Client: The target is the stress-response A/B barrel domain-containing protein from Poaceae.

Target sequence: MAEVKHLCLVKFKEGVVVEDILKGMADLAAQMDMVKSFEGKDVLNQEMLTQGFTHVFSLTFASADDLTAYMAHEKHAAFAATFMAALEKVVVIDFPVVIAKPPPQA

Starting minibinder sequence: SVRIVSMSVSPAPEPNTSILTVRFTDGTIVDAEVERLSSGRLDVNLDVRARRITADDFEDIIVQAVLAVLYTFGGPIDRVPVERVELDDQ

Backbone model:
Amino acid sequence: MAEVKHLCLVKFKEGVVVEDILKGMADLAAQMDMVKSFEGKDVLNQEMLTQGFTHVFSLTFASADDLTAYMAHEKHAAFAATFMAALEKVVVIDFPVVIAKPPPQA
Amino acid sequence: SVRIVSMSVSPAPEPNTSILTVRFTDGTIVDAEVERLSSGRLDVNLDVRARRITADDFEDIIVQAVLAVLYTFGGPIDRVPVERVELDDQ
Repeated sequence: MAEVKHLCLVKFKEGVVVEDILKGMADLAAQMDMVKSFEGKDVLNQEMLTQGFTHVFSLTFASADDLTAYMAHEKHAAFAATFMAALEKVVVIDFPVVIAKPPPQA
Repeated sequence: SVRIVSMSVSPAPEPNTSILTVRFTDGTIVDAEVERLSSGRLDVNLDVRARRITADDFEDIIVQAVLAVLYTFGGPIDRVPVERVELDDQ
């Protein structure tokens, strides 16, 4: 089964301490075995296309079933309330990881 | 990193539906099928054609394509499924 990415493209409300949100997400990920990896990063693209979004949070799951279990988990629900309250806007993007051709070996 | 080279809009056969084609520096092409719903929200589906691509570059391409849709059509968008990914490594 293909791995699945769950992305949140976000703009935080004014005054939010983003480092606290990042720590909370990292702590949640560490507590939940279905989360294979977590990454948070700034939106990296051409300036005029940012649309005010500032961050991308990316979680990787072994399967769509694992993502579903994550979304239903009580620990996620508790953190999600804090996370969503910190956001001015969000777009959620879910996709299978179907592109992974290793680079040629030297 | 991978960046947008060009964007173009064409009409789709369905009513209230357009295709935004986004081309990237590595040759990746994303076709975003964008329907404006009666609610005013956008229903967006992405088709990706790529060659040799890393998972990180793919993620960056998806984000940039969604931002390009928002720039072009205004939104709002809540969720974007990626329905088709084709590898053209010939």

Consultant: All structures and effects on binding described here are computed, not measured.

Client: The first round changes the binder's Pro81 to Ile. What happens?

Consultant: Predicted affinity is about the same, so the starting design remains the baseline. This loop proline only grazes the target's Asp94, and isoleucine finds no lasting partner. Nearby, the binder's Asp78 loses its backbone hydrogen bond to target Val92, and binder Arg79 loses its contact with Val92 and its salt bridge to Asp94, apparently at little cost.

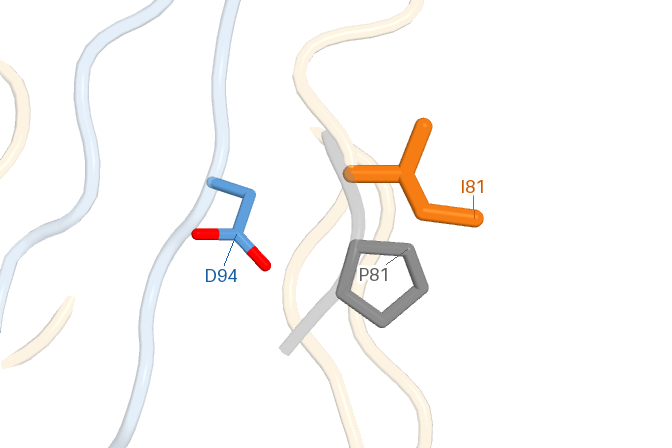
Pro81 to Ile near target Asp94, with the old side chain in gray, the new one in orange and the target's residues in blue. Each close-up shows one of several predicted models, with close polar atoms joined by dashes; a bond that most other predictions lack is treated as absent in the text.

Client: What about Arg52 to Gln together with Asp78 to Phe?

Consultant: The pair is expected to leave affinity much as it is, and neither is kept. Both sit in binder loops. Gln52 rests against the target's Lys101, which arginine only brushes. Phe78 adds packing against target Val92 and retains the hydrogen bond to it, which runs between backbones and so does not require aspartate.

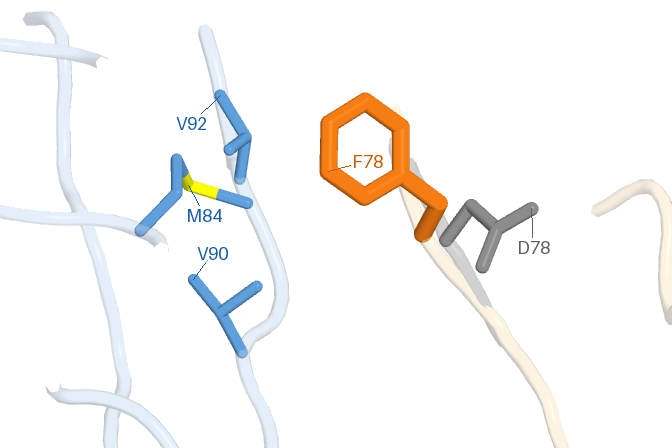
Asp78 to Phe, with target Met84, Val90 and Val92.

Client: And Ile77 to Val?

Consultant: There is no real predicted change, and the baseline stands. Either side chain at this loop position lies against the target's Val91, so isoleucine's extra carbon seems dispensable, although binder Val80 loses touch with target Ile93.

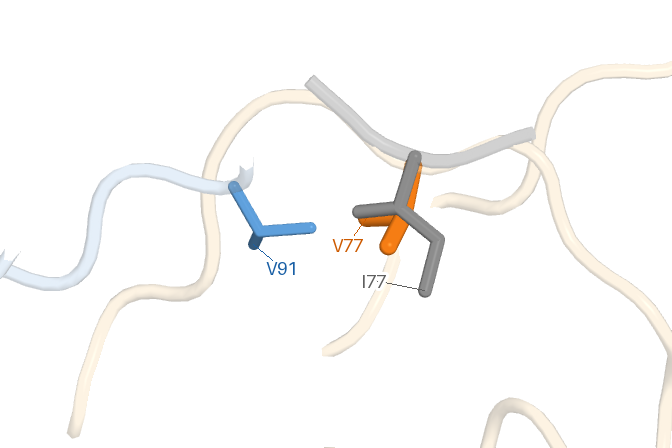
Ile77 to Val beside target Val91.

Client: How does the binder fare with Leu67 to Gln and Leu87 to Met?

Consultant: That is a predicted loss, so both are dropped. Leu67, on the binder's helix, nestles among the target's Leu9, Leu49, Thr50, Gln51 and Phe53, whereas glutamine holds only Leu49. Met87, in a loop near the chain's end, makes firmer contact with target Val98 than leucine does. A polar amide in a largely hydrophobic pocket is the likelier culprit, though this round does not separate the replacements.

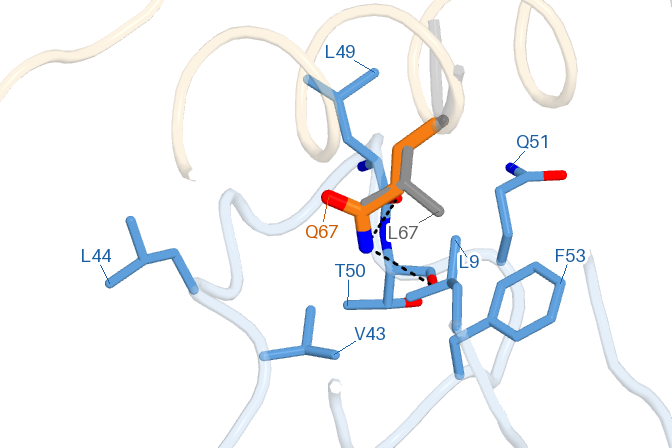
Leu67 to Gln among target residues including Leu9, Leu49, Thr50, Gln51 and Phe53.

Client: What does Arg52 to Val do?

Consultant: Predicted affinity holds level, and arginine stays. Like glutamine earlier, valine settles against the target's Lys101, where arginine only skims Lys101 and Pro102. Removing a positive charge beside a lysine might look helpful, but this loop position appears fairly indifferent.

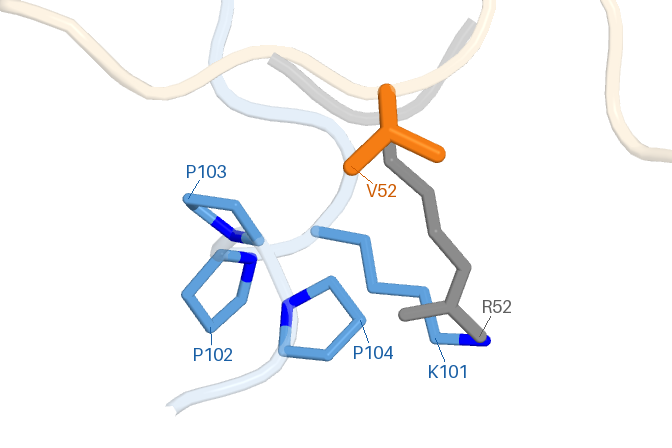
Arg52 to Val, with target Lys101, Pro102, Pro103 and Pro104.

Client: And Leu67 to Lys?

Consultant: This is expected to reduce affinity, so the baseline keeps leucine. Lysine still reaches the target's Leu9 and Leu49 but gives up Thr50, Gln51 and Phe53. Here the replacement stands alone, and together with the glutamine result it suggests that the pocket prefers a hydrophobic side chain to one with a polar or charged tip.

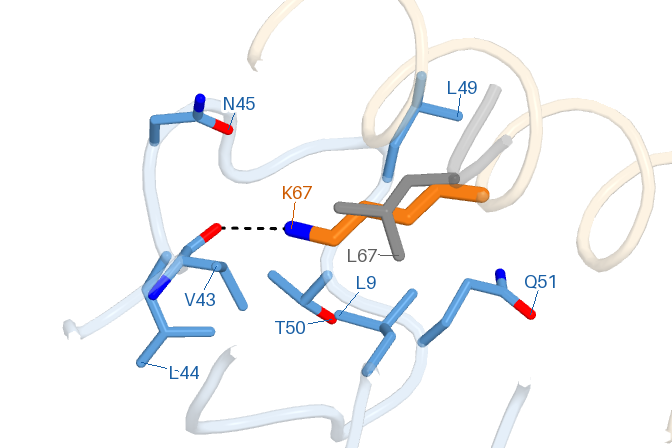
Leu67 to Lys, with nearby target residues including Leu9, Leu49, Thr50 and Gln51.

Client: What comes of Pro81 to Tyr?

Consultant: Neither a gain nor a loss is predicted, and proline remains. Tyrosine makes no stable contact with the target, and the binder's Asp78 and Arg79 lose the same interactions as with isoleucine. A backbone hydrogen bond appears elsewhere, between binder Ile53 and target Ala100. Larger side chains at position 81 seem to have nothing to grip.

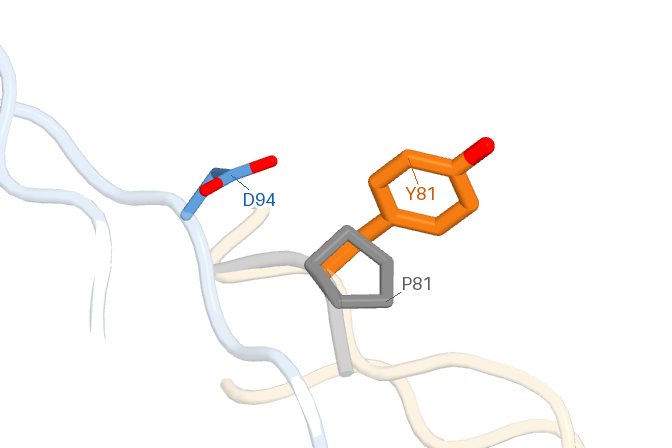
Pro81 to Tyr near target Asp94.

Client: What follows from Ala50 to Val with Glu59 to Leu?

Consultant: Predicted affinity is lower, and neither is carried forward. Glu59, on the binder's helix, forms salt bridges with the target's Lys5 and Lys41 and a hydrogen bond with its Ser58. Leucine preserves the packing against target Leu7 and Phe95 but cannot make those polar links. Binder position 50, on a strand, has no regular partner with either residue, so losing the carboxylate is the more plausible cause, though it is not tested alone.

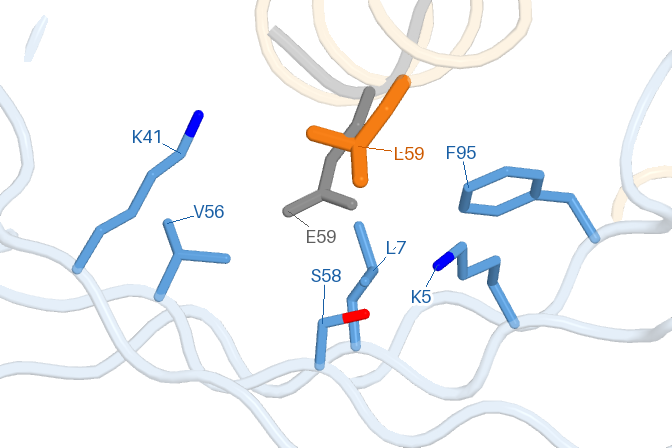
Glu59 to Leu, with target Lys5, Leu7, Lys41, Ser58 and Phe95.

Client: How about Ser1 to Thr?

Consultant: Computed affinity is essentially unchanged, so it is not adopted. Neither residue at the binder's N-terminus engages the target consistently, which probably leaves the added methyl group with nothing to do.

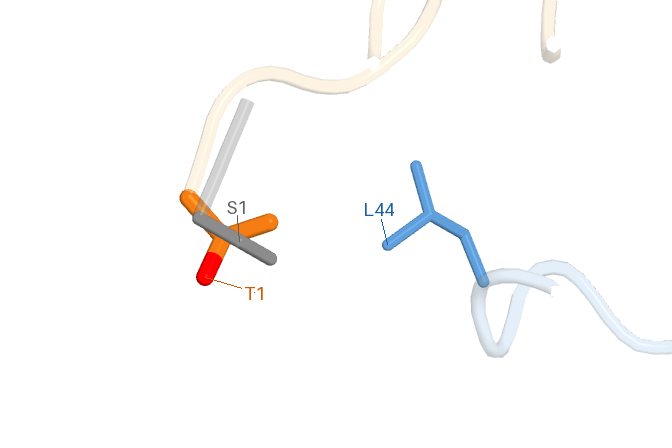
Ser1 to Thr, with target Leu44.

Client: And Val66 to Arg?

Consultant: The predicted loss is large, and valine stays. From the binder's helix, Val66 leans on the target's Ile93. With arginine, no reliable arrangement of the complex emerges, so its contacts cannot be described. Presumably a long, charged side chain is hard to accommodate in a hydrophobic space that suits valine.

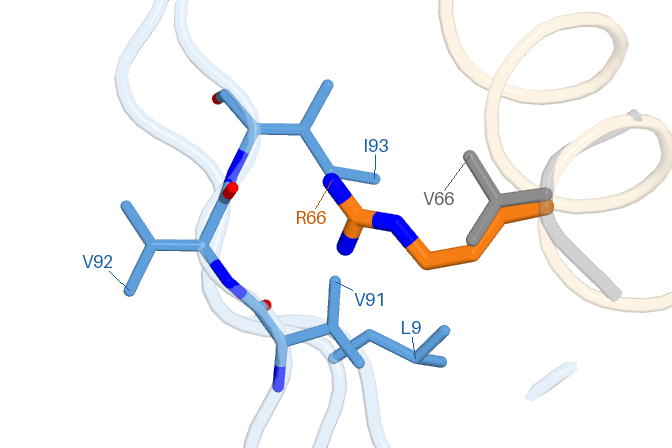
Val66 to Arg, overlaid on the baseline's pose, with target Leu9, Val91, Val92 and Ile93.

Client: What happens with Glu59 to Lys plus Val85 to Trp?

Consultant: Together they are expected to reduce affinity, and both are discarded. Lys59 pairs with the target's Glu39, but it forfeits glutamate's two salt bridges and hydrogen bond and brings a positive charge close to target Lys41. On the binder's last strand, Trp85 trades valine's contact with target Val98 for Lys101, Pro102 and Pro103, including a hydrogen bond to the Lys101 backbone. The binder also shifts on the target, which makes blame hard to assign, but both rounds that remove Glu59 point the same way.

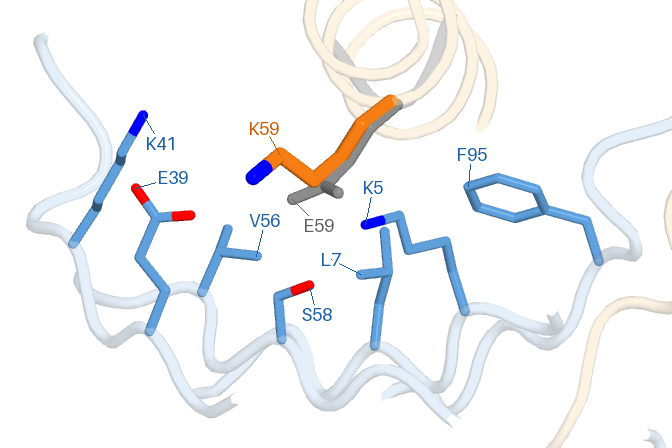
Glu59 to Lys, with target Lys5, Leu7, Glu39, Lys41 and Ser58.

Client: What about Ile53 to Val with Gln64 to Arg?

Consultant: This is a predicted gain, and the design with both becomes the baseline. On the binder's helix, Gln64 only grazes the target's Asn45, whereas the longer arginine lies against target Gln46 and hydrogen-bonds to it. In the loop, Val53 brushes target Ile99 and Ala100 much as isoleucine does, and now Val98 too. Binder Val85 also picks up target Pro96. The new hydrogen bond is an appealing explanation, but either replacement could contribute.

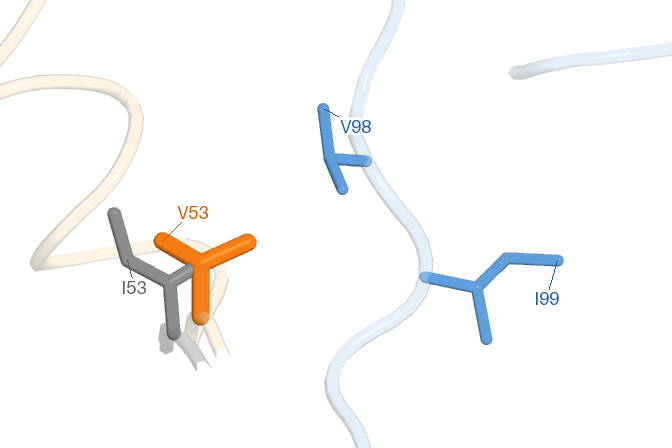
Ile53 to Val, with target Val98 and Ile99.

Client: How does Arg84 to Ile turn out?

Consultant: Predicted affinity is higher, so Ile84 joins the baseline. Arginine at this position on the binder's last strand has no settled partner, while isoleucine fits against the target's Pro96, Val98 and Ile99. A branched hydrocarbon seems well matched to that nonpolar stretch. Binder Val53 also gains backbone hydrogen bonds to target Ile99 and Lys101, and binder Phe58 exchanges target Val98 for Ile99. Those gains apparently outweigh the packing lost between binder Glu59 and target Phe95, and between binder Val85 and target Pro96.

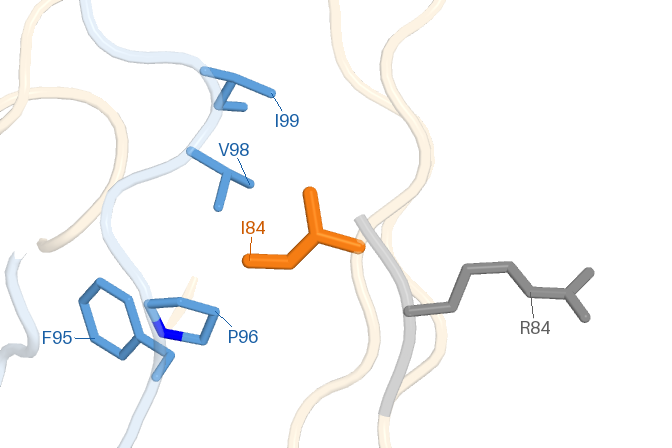
Arg84 to Ile, with target Phe95, Pro96, Val98 and Ile99.

Client: And Phe58 to Leu?

Consultant: It is expected to enhance affinity, and the baseline takes it on. Both side chains at this helix position touch the target's Phe95 and Ile99, so the direct contacts do not explain the difference. Elsewhere, binder Ile84 now reaches Phe95, while binder Ile62 parts from target Ile93. The smaller leucine may let its neighbours settle more comfortably around Phe95.

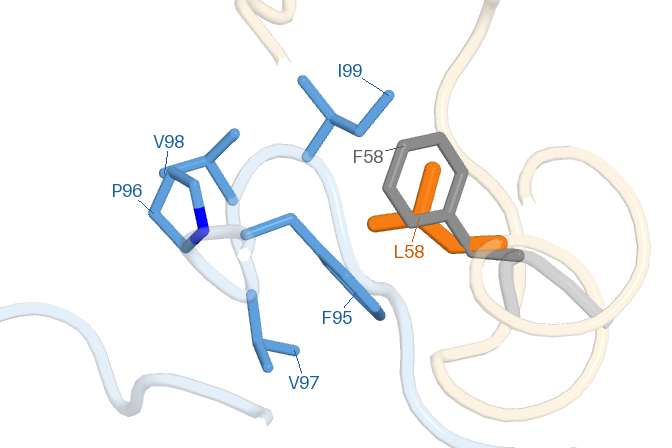
Phe58 to Leu, with the target stretch from Phe95 to Ile99.

Client: What does Ile62 to Trp do?

Consultant: Predicted affinity is far lower, so isoleucine remains. Tryptophan on the helix still meets the target's Phe95, as isoleucine does, but binder Ile84 loses both Phe95 and target Pro96. A contact gained between binder Leu67 and target Phe53 does not make up for it. The bulky indole probably crowds the cluster around Phe95.

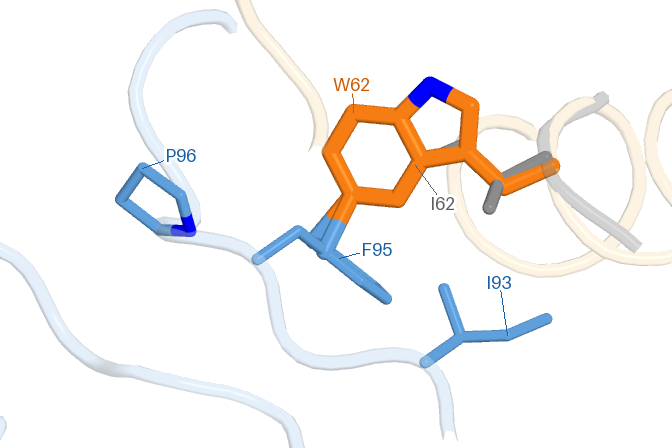
Ile62 to Trp, with target Ile93, Phe95 and Pro96.

Client: How about Val82 to His?

Consultant: That brings a large predicted loss and is set aside. Val82, on the same binder strand as Ile84, sits against the target's Phe95, whereas histidine lies against target Asp94 instead. The larger, more polar ring seems a poor substitute for valine's hydrophobic contact.

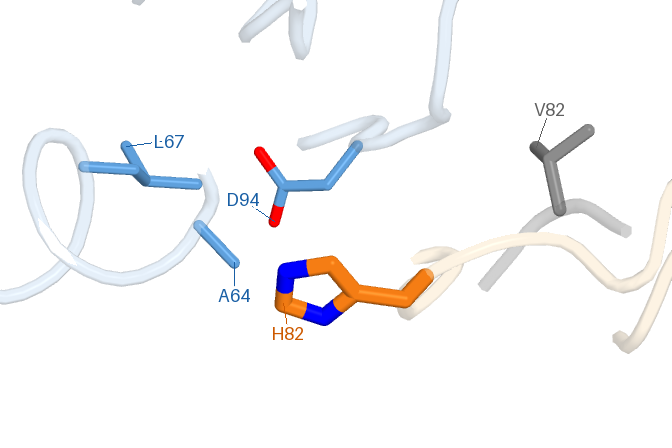
Val82 to His, with the baseline binder overlaid on the new pose, and target Ala64, Leu67 and Asp94.

Client: And Leu70 to Ile?

Consultant: No appreciable change is predicted, and the baseline keeps leucine. From the helix, both isomers contact the target's Gln51 and Phe53, suggesting that this spot tolerates either branching pattern.

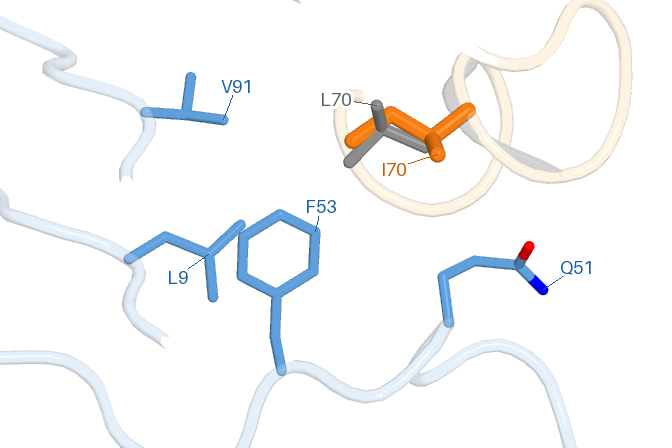
Leu70 to Ile, with target Leu9, Gln51, Phe53 and Val91.

Client: Which design comes out best overall?

Consultant: The one carrying Ile53 to Val, Phe58 to Leu, Gln64 to Arg and Arg84 to Ile. Its predicted affinity is far higher than the starting design's, and its interface is modelled with confidence.

Final minibinder sequence: SVRIVSMSVSPAPEPNTSILTVRFTDGTIVDAEVERLSSGRLDVNLDVRARRVTADDLEDIIVRAVLAVLYTFGGPIDRVPVEIVELDDQ

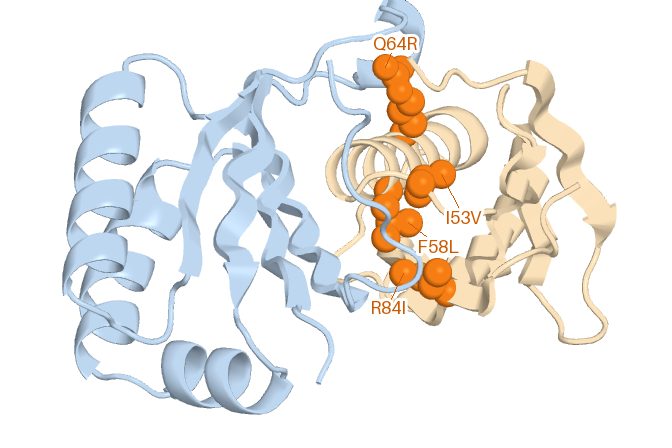
The whole final complex, with the target in pale blue, the binder in pale orange and the side chains that differ from the start as orange spheres.

Client: So what does this target want from a binder?

Consultant: The predictions favor modestly sized aliphatic side chains around the target's Phe95, supplied by binder Leu58, Ile62, Val82 and Ile84, with Ile84 extending over target Pro96, Val98 and Ile99. Further along the helix, they favor a small hydrophobic residue at binder position 66, against target Ile93, and leucine at 67, against target Leu9, Leu49 and Thr50.

Among polar contacts, they appear to favor binder Glu59, facing target Lys5, Lys41 and Ser58. Backbone hydrogen bonds tie binder Val53 to target Ile99 and Lys101, and binder Asp78 and Val80 to target Val92. Val53 and Arg64 are supported only as a pair, and arginine's bond to target Gln46 is not among the final design's contacts.

Binder positions 1, 52, 70, 77, 78 and 81 accept the replacements tried without predicted benefit. The predictions argue against polar or charged tips at 67 and probably against removing the acid at 59. Most strongly, they argue against bulk or polarity in the hydrophobic centre, as with tryptophan at 62, arginine at 66 and histidine at 82.